# Nanobody design against sequestosome-1-like

The target is sequestosome-1-like from Dicentrarchus labrax.

Target sequence: MPVQVHARLLGKNESVKEVRKFDVSQSFFHRNFAYFHTKIAEAFHLRKRFKLYYKDNDEMVVFSSDNELATALTTVQDNVFNVYIKVSEQSKSKPKPNNV

Starting nanobody, numbered sequentially rather than by an antibody scheme: QVQLQESGGGLVQAGGSLRLSCTVSGRIPEPSALGWFRQAAGKGREFVAAMNEGLDFTYHTDSVKGRFTISKDSAKNTMYLQMNSLKPEDTAVYYCAHTSGVIALRRESYYDNWGQGTQVTVSS

Folding the sequences together gives this model.
Amino acid sequence: MPVQVHARLLGKNESVKEVRKFDVSQSFFHRNFAYFHTKIAEAFHLRKRFKLYYKDNDEMVVFSSDNELATALTTVQDNVFNVYIKVSEQSKSKPKPNNV
Amino acid sequence: QVQLQESGGGLVQAGGSLRLSCTVSGRIPEPSALGWFRQAAGKGREFVAAMNEGLDFTYHTDSVKGRFTISKDSAKNTMYLQMNSLKPEDTAVYYCAHTSGVIALRRESYYDNWGQGTQVTVSS
Repeated sequence: MPVQVHARLLGKNESVKEVRKFDVSQSFFHRNFAYFHTKIAEAFHLRKRFKLYYKDNDEMVVFSSDNELATALTTVQDNVFNVYIKVSEQSKSKPKPNNV
Repeated sequence: QVQLQESGGGLVQAGGSLRLSCTVSGRIPEPSALGWFRQAAGKGREFVAAMNEGLDFTYHTDSVKGRFTISKDSAKNTMYLQMNSLKPEDTAVYYCAHTSGVIALRRESYYDNWGQGTQVTVSS
């Protein structure tokens, strides 16, 4: 049975910037976090570090290993896996004060 | 095809311990998962704990964390639920179950094969 991944790239204040959906087999996830992370980077053309999150009881929970992915998958309903993406870098625009 | 049989249920005083066994007949494929569920009288069946076959992964529902431990002896093809510090609220029929999937392990509708259940009664 396929799993539909609903991936949402988040911006500031957790606003949704981009949504992508794709189907994978359930076996795709088995021992395969690193490949899943790579597939997300490719799909969204991400060139910076990013973290993956899932929601559990309205809490955003990071996952970054095979075991944490297995935990995330326990929350799946209706064969839909909701994943949220945050680029790890904070804002770069910290202007220097100019002759305050 | 996987067939499951629970054992080890019984009557125990609050604060006591029991170990439930789930003997699995047939080949357990990889990937797949095994889980424990329970049903108190007049209530729906609720998730207790699960483990993946072939991954060093276990997950326990919050109400049993620190008290219950799921494990497996592959040589005996038997899954266990060690239940410590038992409370009257743990009184239920306990079921083991199997799914050939790796998603939604907390949801009973994702499990394909079920045991017959074993009664656990915790007296106050």

All structures and binding effects here are computed predictions, not experimental measurements.

## Trial 1: I103->M

I103->M is modeled in CDR3 of the starting design, our first template, and appears to impair binding. The isoleucine nestles among target V3, Q26, L73, V76 and N79, whereas the methionine variant cannot be placed reliably. This partly hydrophobic site may prefer a compact, branched side chain to a flexible one. I103 stays.

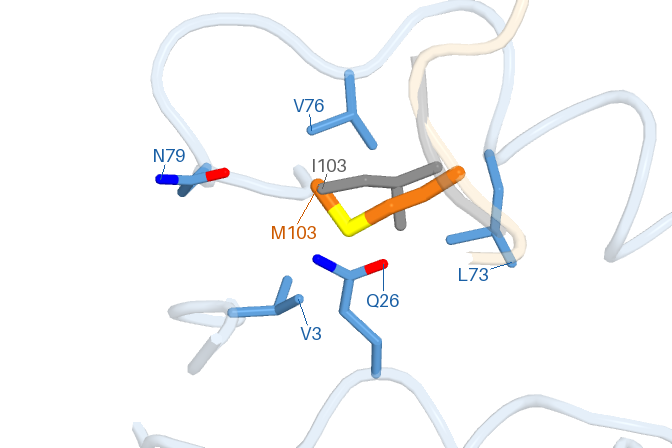
I103->M beside target V3, Q26, L73, V76 and N79, with the old side chain gray, the new one orange and target residues blue. Only one of the repeated predictions is pictured each time, with dashes for its possible hydrogen bonds; the text follows the consensus of the predictions, so the two can differ.

## Trial 2: P31->R/L55->I

The P31->R/L55->I variant is predicted to bind about as strongly as the template. In CDR1, the new arginine keeps proline's contacts with target S27 and H30 and adds a hydrogen bond to the S27 backbone. In CDR2, I55 settles against target H30 and R31, which leucine only grazes, and F57 reaches target T74. However, binder E30 loses its hold on target H30 and its salt bridge to target R31, so gains and losses may cancel. Neither mutation is kept.

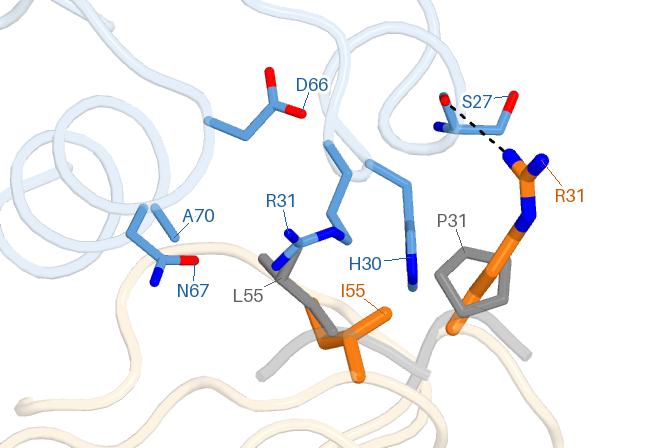
P31->R/L55->I near target S27, H30, R31, D66, N67 and A70.

## Trial 3: F57->I

The binder is changed by F57->I, and a large predicted impairment follows. The CDR2 phenylalanine lies against A70 and T71 on a target helix; with isoleucine, no dependable complex emerges. A smaller, branched side chain probably cannot cover that surface as a flat ring does. The template is unchanged.

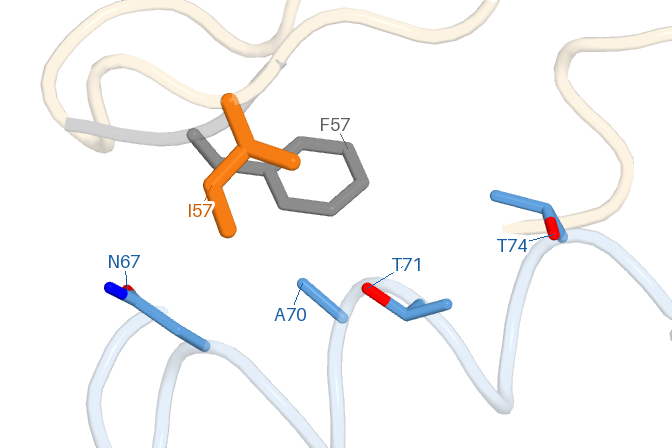
F57->I with target N67, A70, T71 and T74.

## Trial 4: P31->N/I103->F

For P31->N/I103->F, the prediction is a severe impairment. In the template, P31 rests on target S27 and H30, and I103 occupies the site around target V3, L73 and V76. The variant's placement is uncertain. Phenylalanine may crowd that site, or losing proline may loosen CDR1, but the effects cannot be separated. Both mutations are dropped.

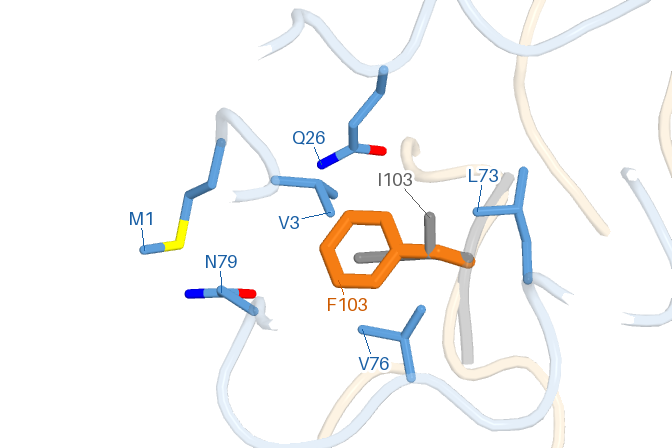
I103->F among target M1, V3, Q26, L73, V76 and N79.

## Trial 5: F57->Y

Modeling F57->Y suggests that it weakens binding. Tyrosine retains the ring that covers target A70 and T71, yet the variant has no convincing bound arrangement. The added hydroxyl may be hard to accommodate, which suggests that being aromatic is not enough. F57 remains.

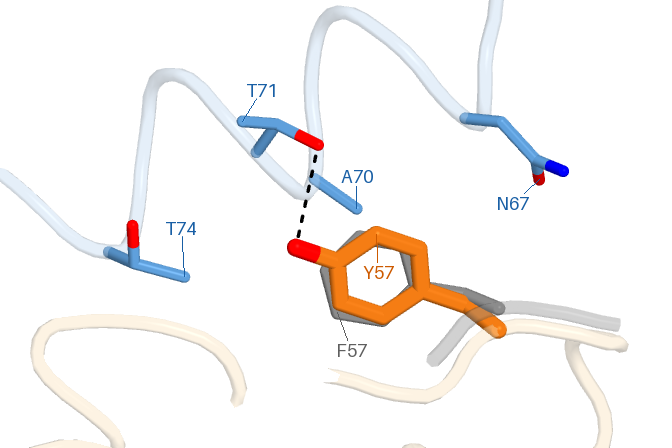
F57->Y beside target N67, A70, T71 and T74.

## Trial 6: F57->L

The F57->L variant is expected to bind less strongly than the template. Leucine is still hydrophobic but lacks the broad face that phenylalanine presents to target A70 and T71. Shape may therefore matter, although this complex is too uncertain to show leucine's contacts. The mutation is set aside.

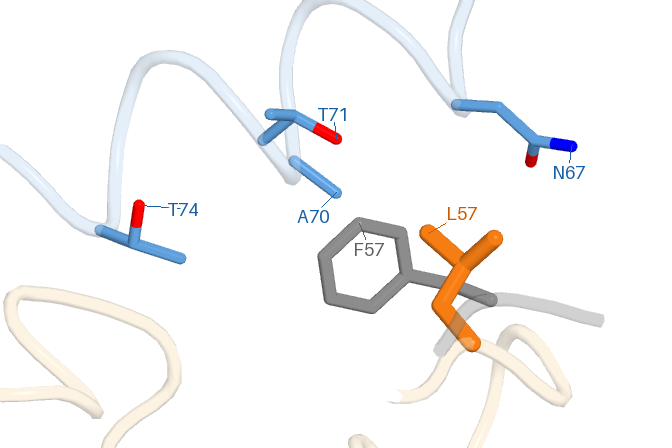
F57->L near target N67, A70, T71 and T74.

## Trial 7: R106->T

CDR3 is changed by R106->T, and computed binding weakens. Arginine forms a salt bridge with target D56 and both hydrogen-bonds to and leans on target T74. The variant cannot be positioned with confidence, but a short, neutral threonine cannot supply that charge pair, which plausibly explains the loss. R106 is retained.

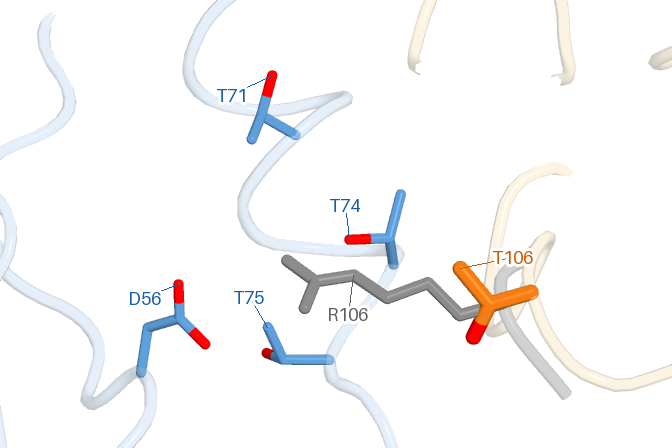
R106->T with target D56, T71, T74 and T75.

## Trial 8: V102->I

For V102->I, the prediction is a large improvement. In CDR3, valine touches target Q26 and hydrogen-bonds to it through the binder backbone. Isoleucine preserves both interactions and also reaches target F29 and H30. Its extra carbon probably fills space beside those rings while the shared branching maintains the loop's shape. This variant becomes the template.

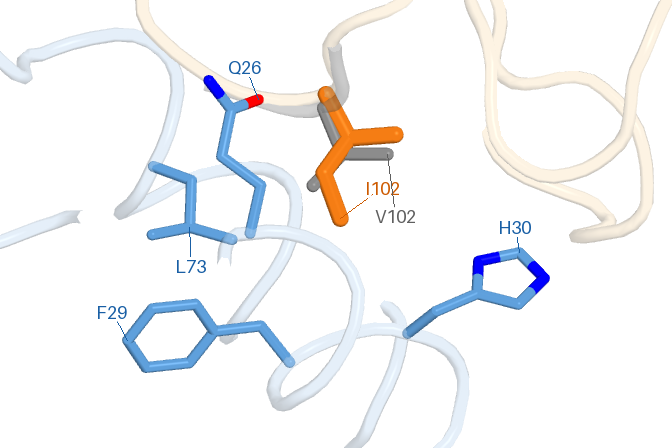
V102->I among target Q26, F29, H30 and L73.

## Trial 9: N52->R/L55->M

The CDR2 pair N52->R/L55->M is modeled and appears to enhance binding. Where N52 only brushes target A70, R52 hydrogen-bonds to target H30. M55 turns leucine's glancing contacts with target R31, D66, N67 and A70 into close packing, perhaps because its unbranched chain follows the surface better. Meanwhile, binder E30 lets go of target H30, and binder P31 of target S27. Neither mutation can be credited alone, and both enter the template.

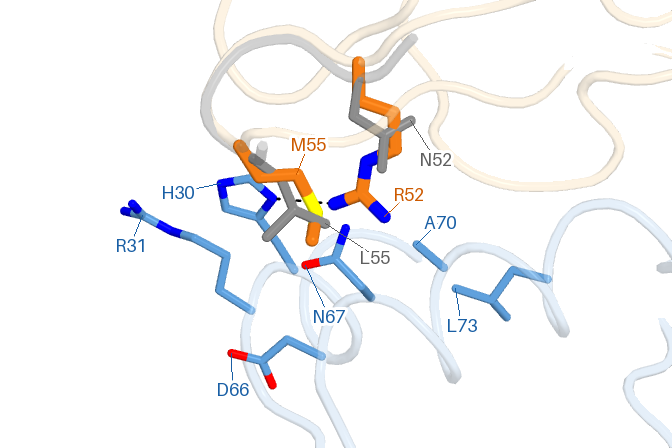
N52->R/L55->M beside target H30, R31, D66, N67, A70 and L73.

## Trial 10: R107->Y

The R107->Y variant is predicted to bind about as well as the template. Tyrosine keeps arginine's contact with target Q77 and adds target T75, while binder A104 loses touch with target V76. The positive charge seems dispensable here, but the ring brings no net benefit. R107 stays.

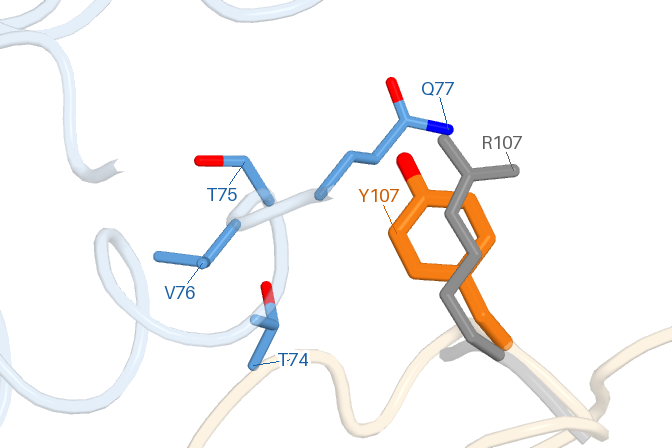
R107->Y near target T74, T75, V76 and Q77.

## Trial 11: G54->F

The binder is changed by G54->F, with no net effect on modeled binding. The hydrogen bond from this CDR2 position to target R31 uses the binder backbone and survives the swap. The ring finds no steady packing partner, and binder I103 slips away from target N79. The template keeps glycine.

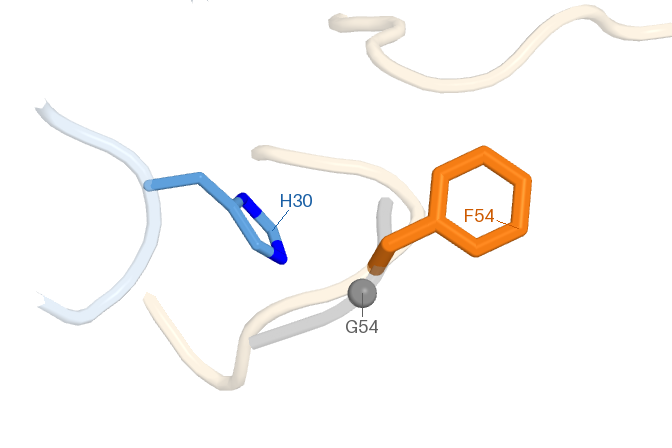
G54->F beside target H30.

## Trial 12: F57->E

For F57->E, the expected result is much weaker binding. Phenylalanine now covers target A70, T71 and T74, while the glutamate variant yields no trustworthy complex. Removing the ring and bringing a charge to this uncharged patch are both likely to be costly. The mutation is discarded.

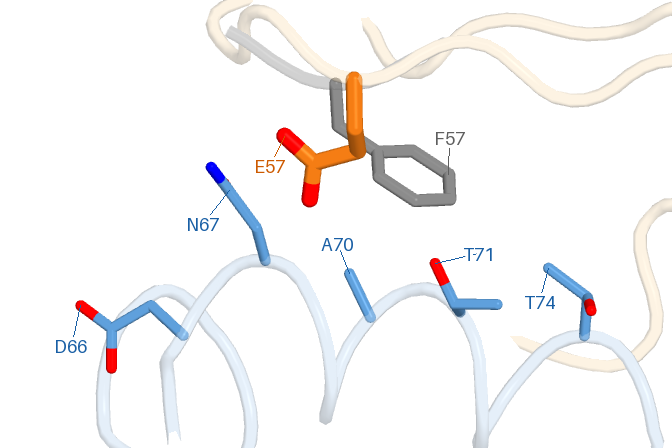
F57->E with target D66, N67, A70, T71 and T74.

## Trial 13: R52->P

When R52->P is modeled, it appears to impair binding severely. The hydrogen bond to target H30 disappears, and proline makes no lasting contact. Binder P31 also loses target H30, and binder M55 loses target D66 and N67, suggesting that proline distorts CDR2 and its surroundings. A new hydrogen bond from binder Y110 to the target D78 backbone does not compensate. R52 is retained.

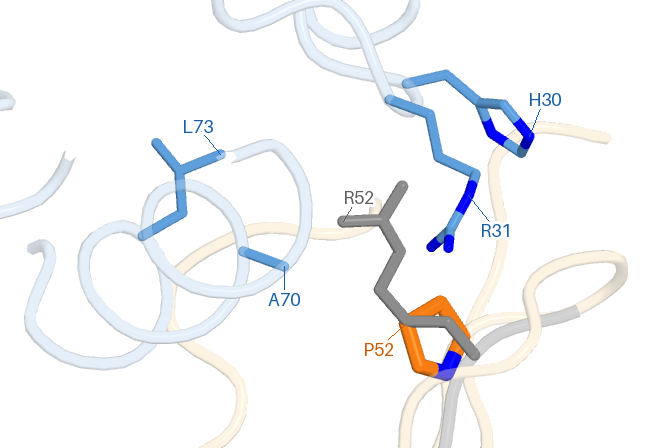
R52->P near target H30, R31, A70 and L73.

## Trial 14: P31->Q

The P31->Q variant roughly matches the template in predicted binding. Glutamine keeps the contact with target H30 and adds target S27, while binder I103 loses target N79. Proline's rigidity therefore seems unnecessary at this position, but the template is left as it is.

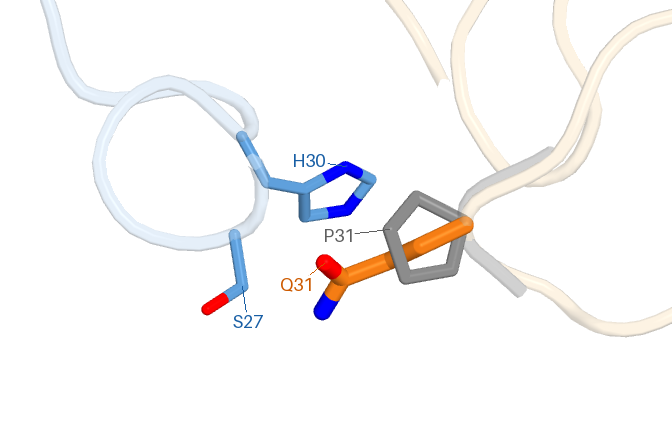
P31->Q with target S27 and H30.

## Trial 15: I102->G/R107->K

CDR3 is changed by I102->G/R107->K, and computed binding falls sharply. Glycine removes the side chain lying against target Q26, F29 and H30, while lysine conserves the charge of the arginine next to target Q77. No reliable complex is found. Since position 107 tolerates tyrosine, glycine is the likelier cause, although it is not tested alone. Neither mutation is kept.

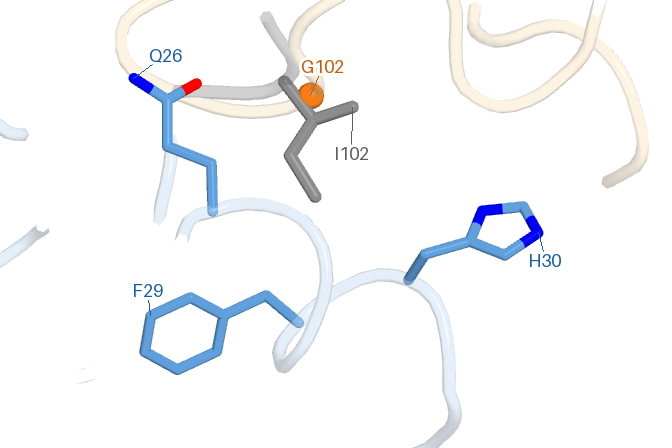
I102->G beside target Q26, F29 and H30.

## Trial 16: A104->G

For A104->G, the prediction is an improvement. The backbone-to-backbone hydrogen bond with target L73 persists, though alanine's contact with target V76 goes, as does that of binder I103 with target N79. In exchange, binder L105 meets target T74 and binder Y110 hydrogen-bonds to the target D78 backbone. Glycine may let CDR3 settle more comfortably at the end of the target helix. G104 joins the template.

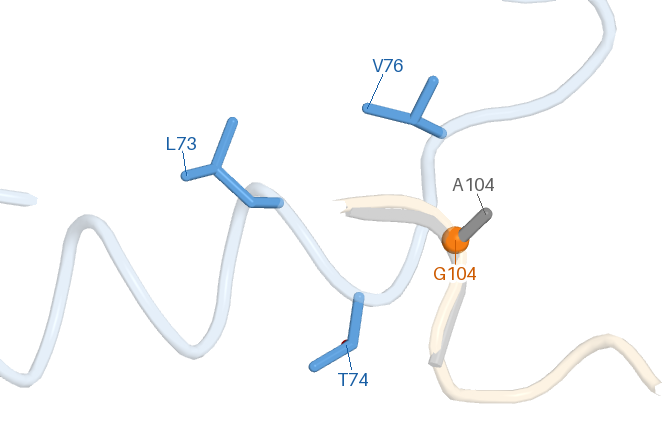
A104->G near target L73, T74 and V76.

## Trial 17: P31->L/F57->H

P31->L/F57->H is modeled and appears to weaken binding greatly. Leucine touches target S27 and H30, just as proline does in this template. Histidine trades phenylalanine's coverage of target A70, T71 and T74 for a contact with target N67 and a hydrogen bond to T71. Binder D56 loses its backbone hydrogen bond to target N67, and binder M55 and I102 lose target D66 and H30, respectively. The polar ring is the more plausible cause, but the pair does not isolate it. Both mutations are dropped.

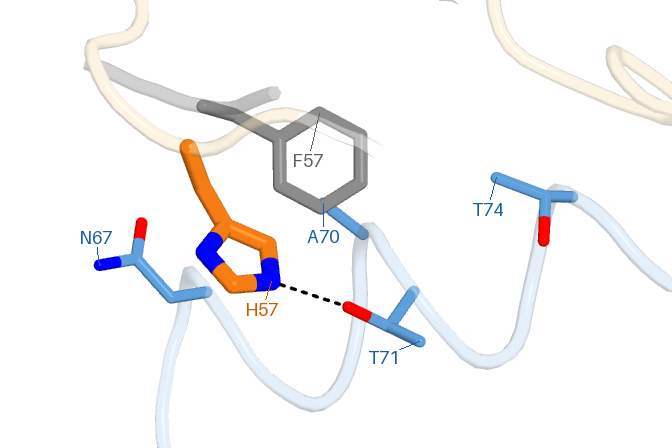
F57->H with target N67, A70, T71 and T74.

## Trial 18: F57->L

Made on the current template, the F57->L variant is predicted to bind far less strongly. Leucine contacts target N67 instead of A70, T71 and T74. Binder M55 loses target D66 and A70, and the backbone bond from binder D56 to target N67 breaks. Binder Y59 gains a hydrogen bond to target T71 and contact with T74, and binder I102 reaches target L73, but these do not compensate. Phenylalanine may help position the surrounding loop, and it stays.

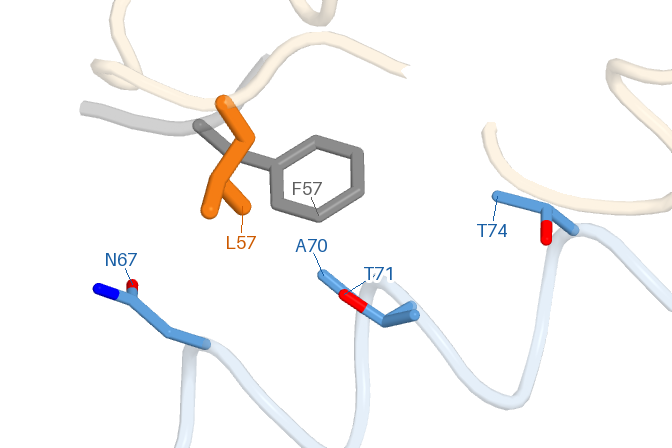
F57->L beside target N67, A70, T71 and T74.

## The resulting design

The best design carries N52->R/L55->M/V102->I/A104->G. It is predicted to bind far better than the starting nanobody, with a confidently modeled interface.

Final sequence: QVQLQESGGGLVQAGGSLRLSCTVSGRIPEPSALGWFRQAAGKGREFVAAMREGMDFTYHTDSVKGRFTISKDSAKNTMYLQMNSLKPEDTAVYYCAHTSGIIGLRRESYYDNWGQGTQVTVSS

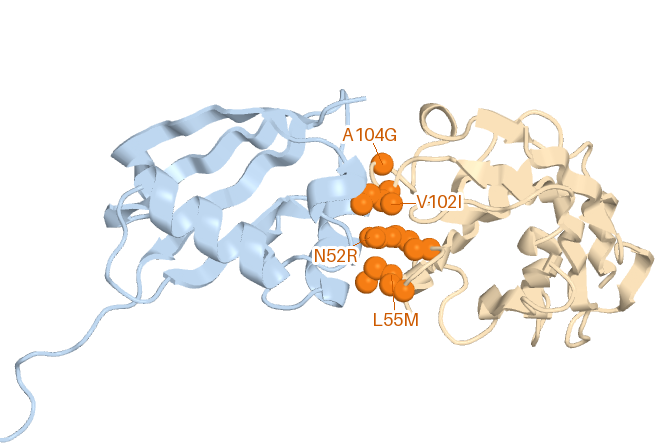
The whole final complex, with the target pale blue, the binder pale orange and side chains that differ from the start as orange spheres.

## What the target wants from a binder

The predictions favor closely fitted hydrophobic side chains: phenylalanine at binder position 57 over target A70, T71 and T74, isoleucine at 102 against target Q26, F29 and H30, and isoleucine at 103 among target V3, L73 and V76. Around these, they favor binder R106 paired with target D56, the binder combination R52 and M55 spanning target H30, R31 and the nearby helix, and glycine at 104, whose backbone bonds to target L73.

Binder positions 31, 54 and 107 tolerate some substitutions, without predicted gain. The models argue against replacing binder F57, even with tyrosine or leucine, and against methionine at 103, threonine at 106 and proline at 52. Glycine at 102 and phenylalanine at 103 also look best avoided, although each is seen only alongside another mutation.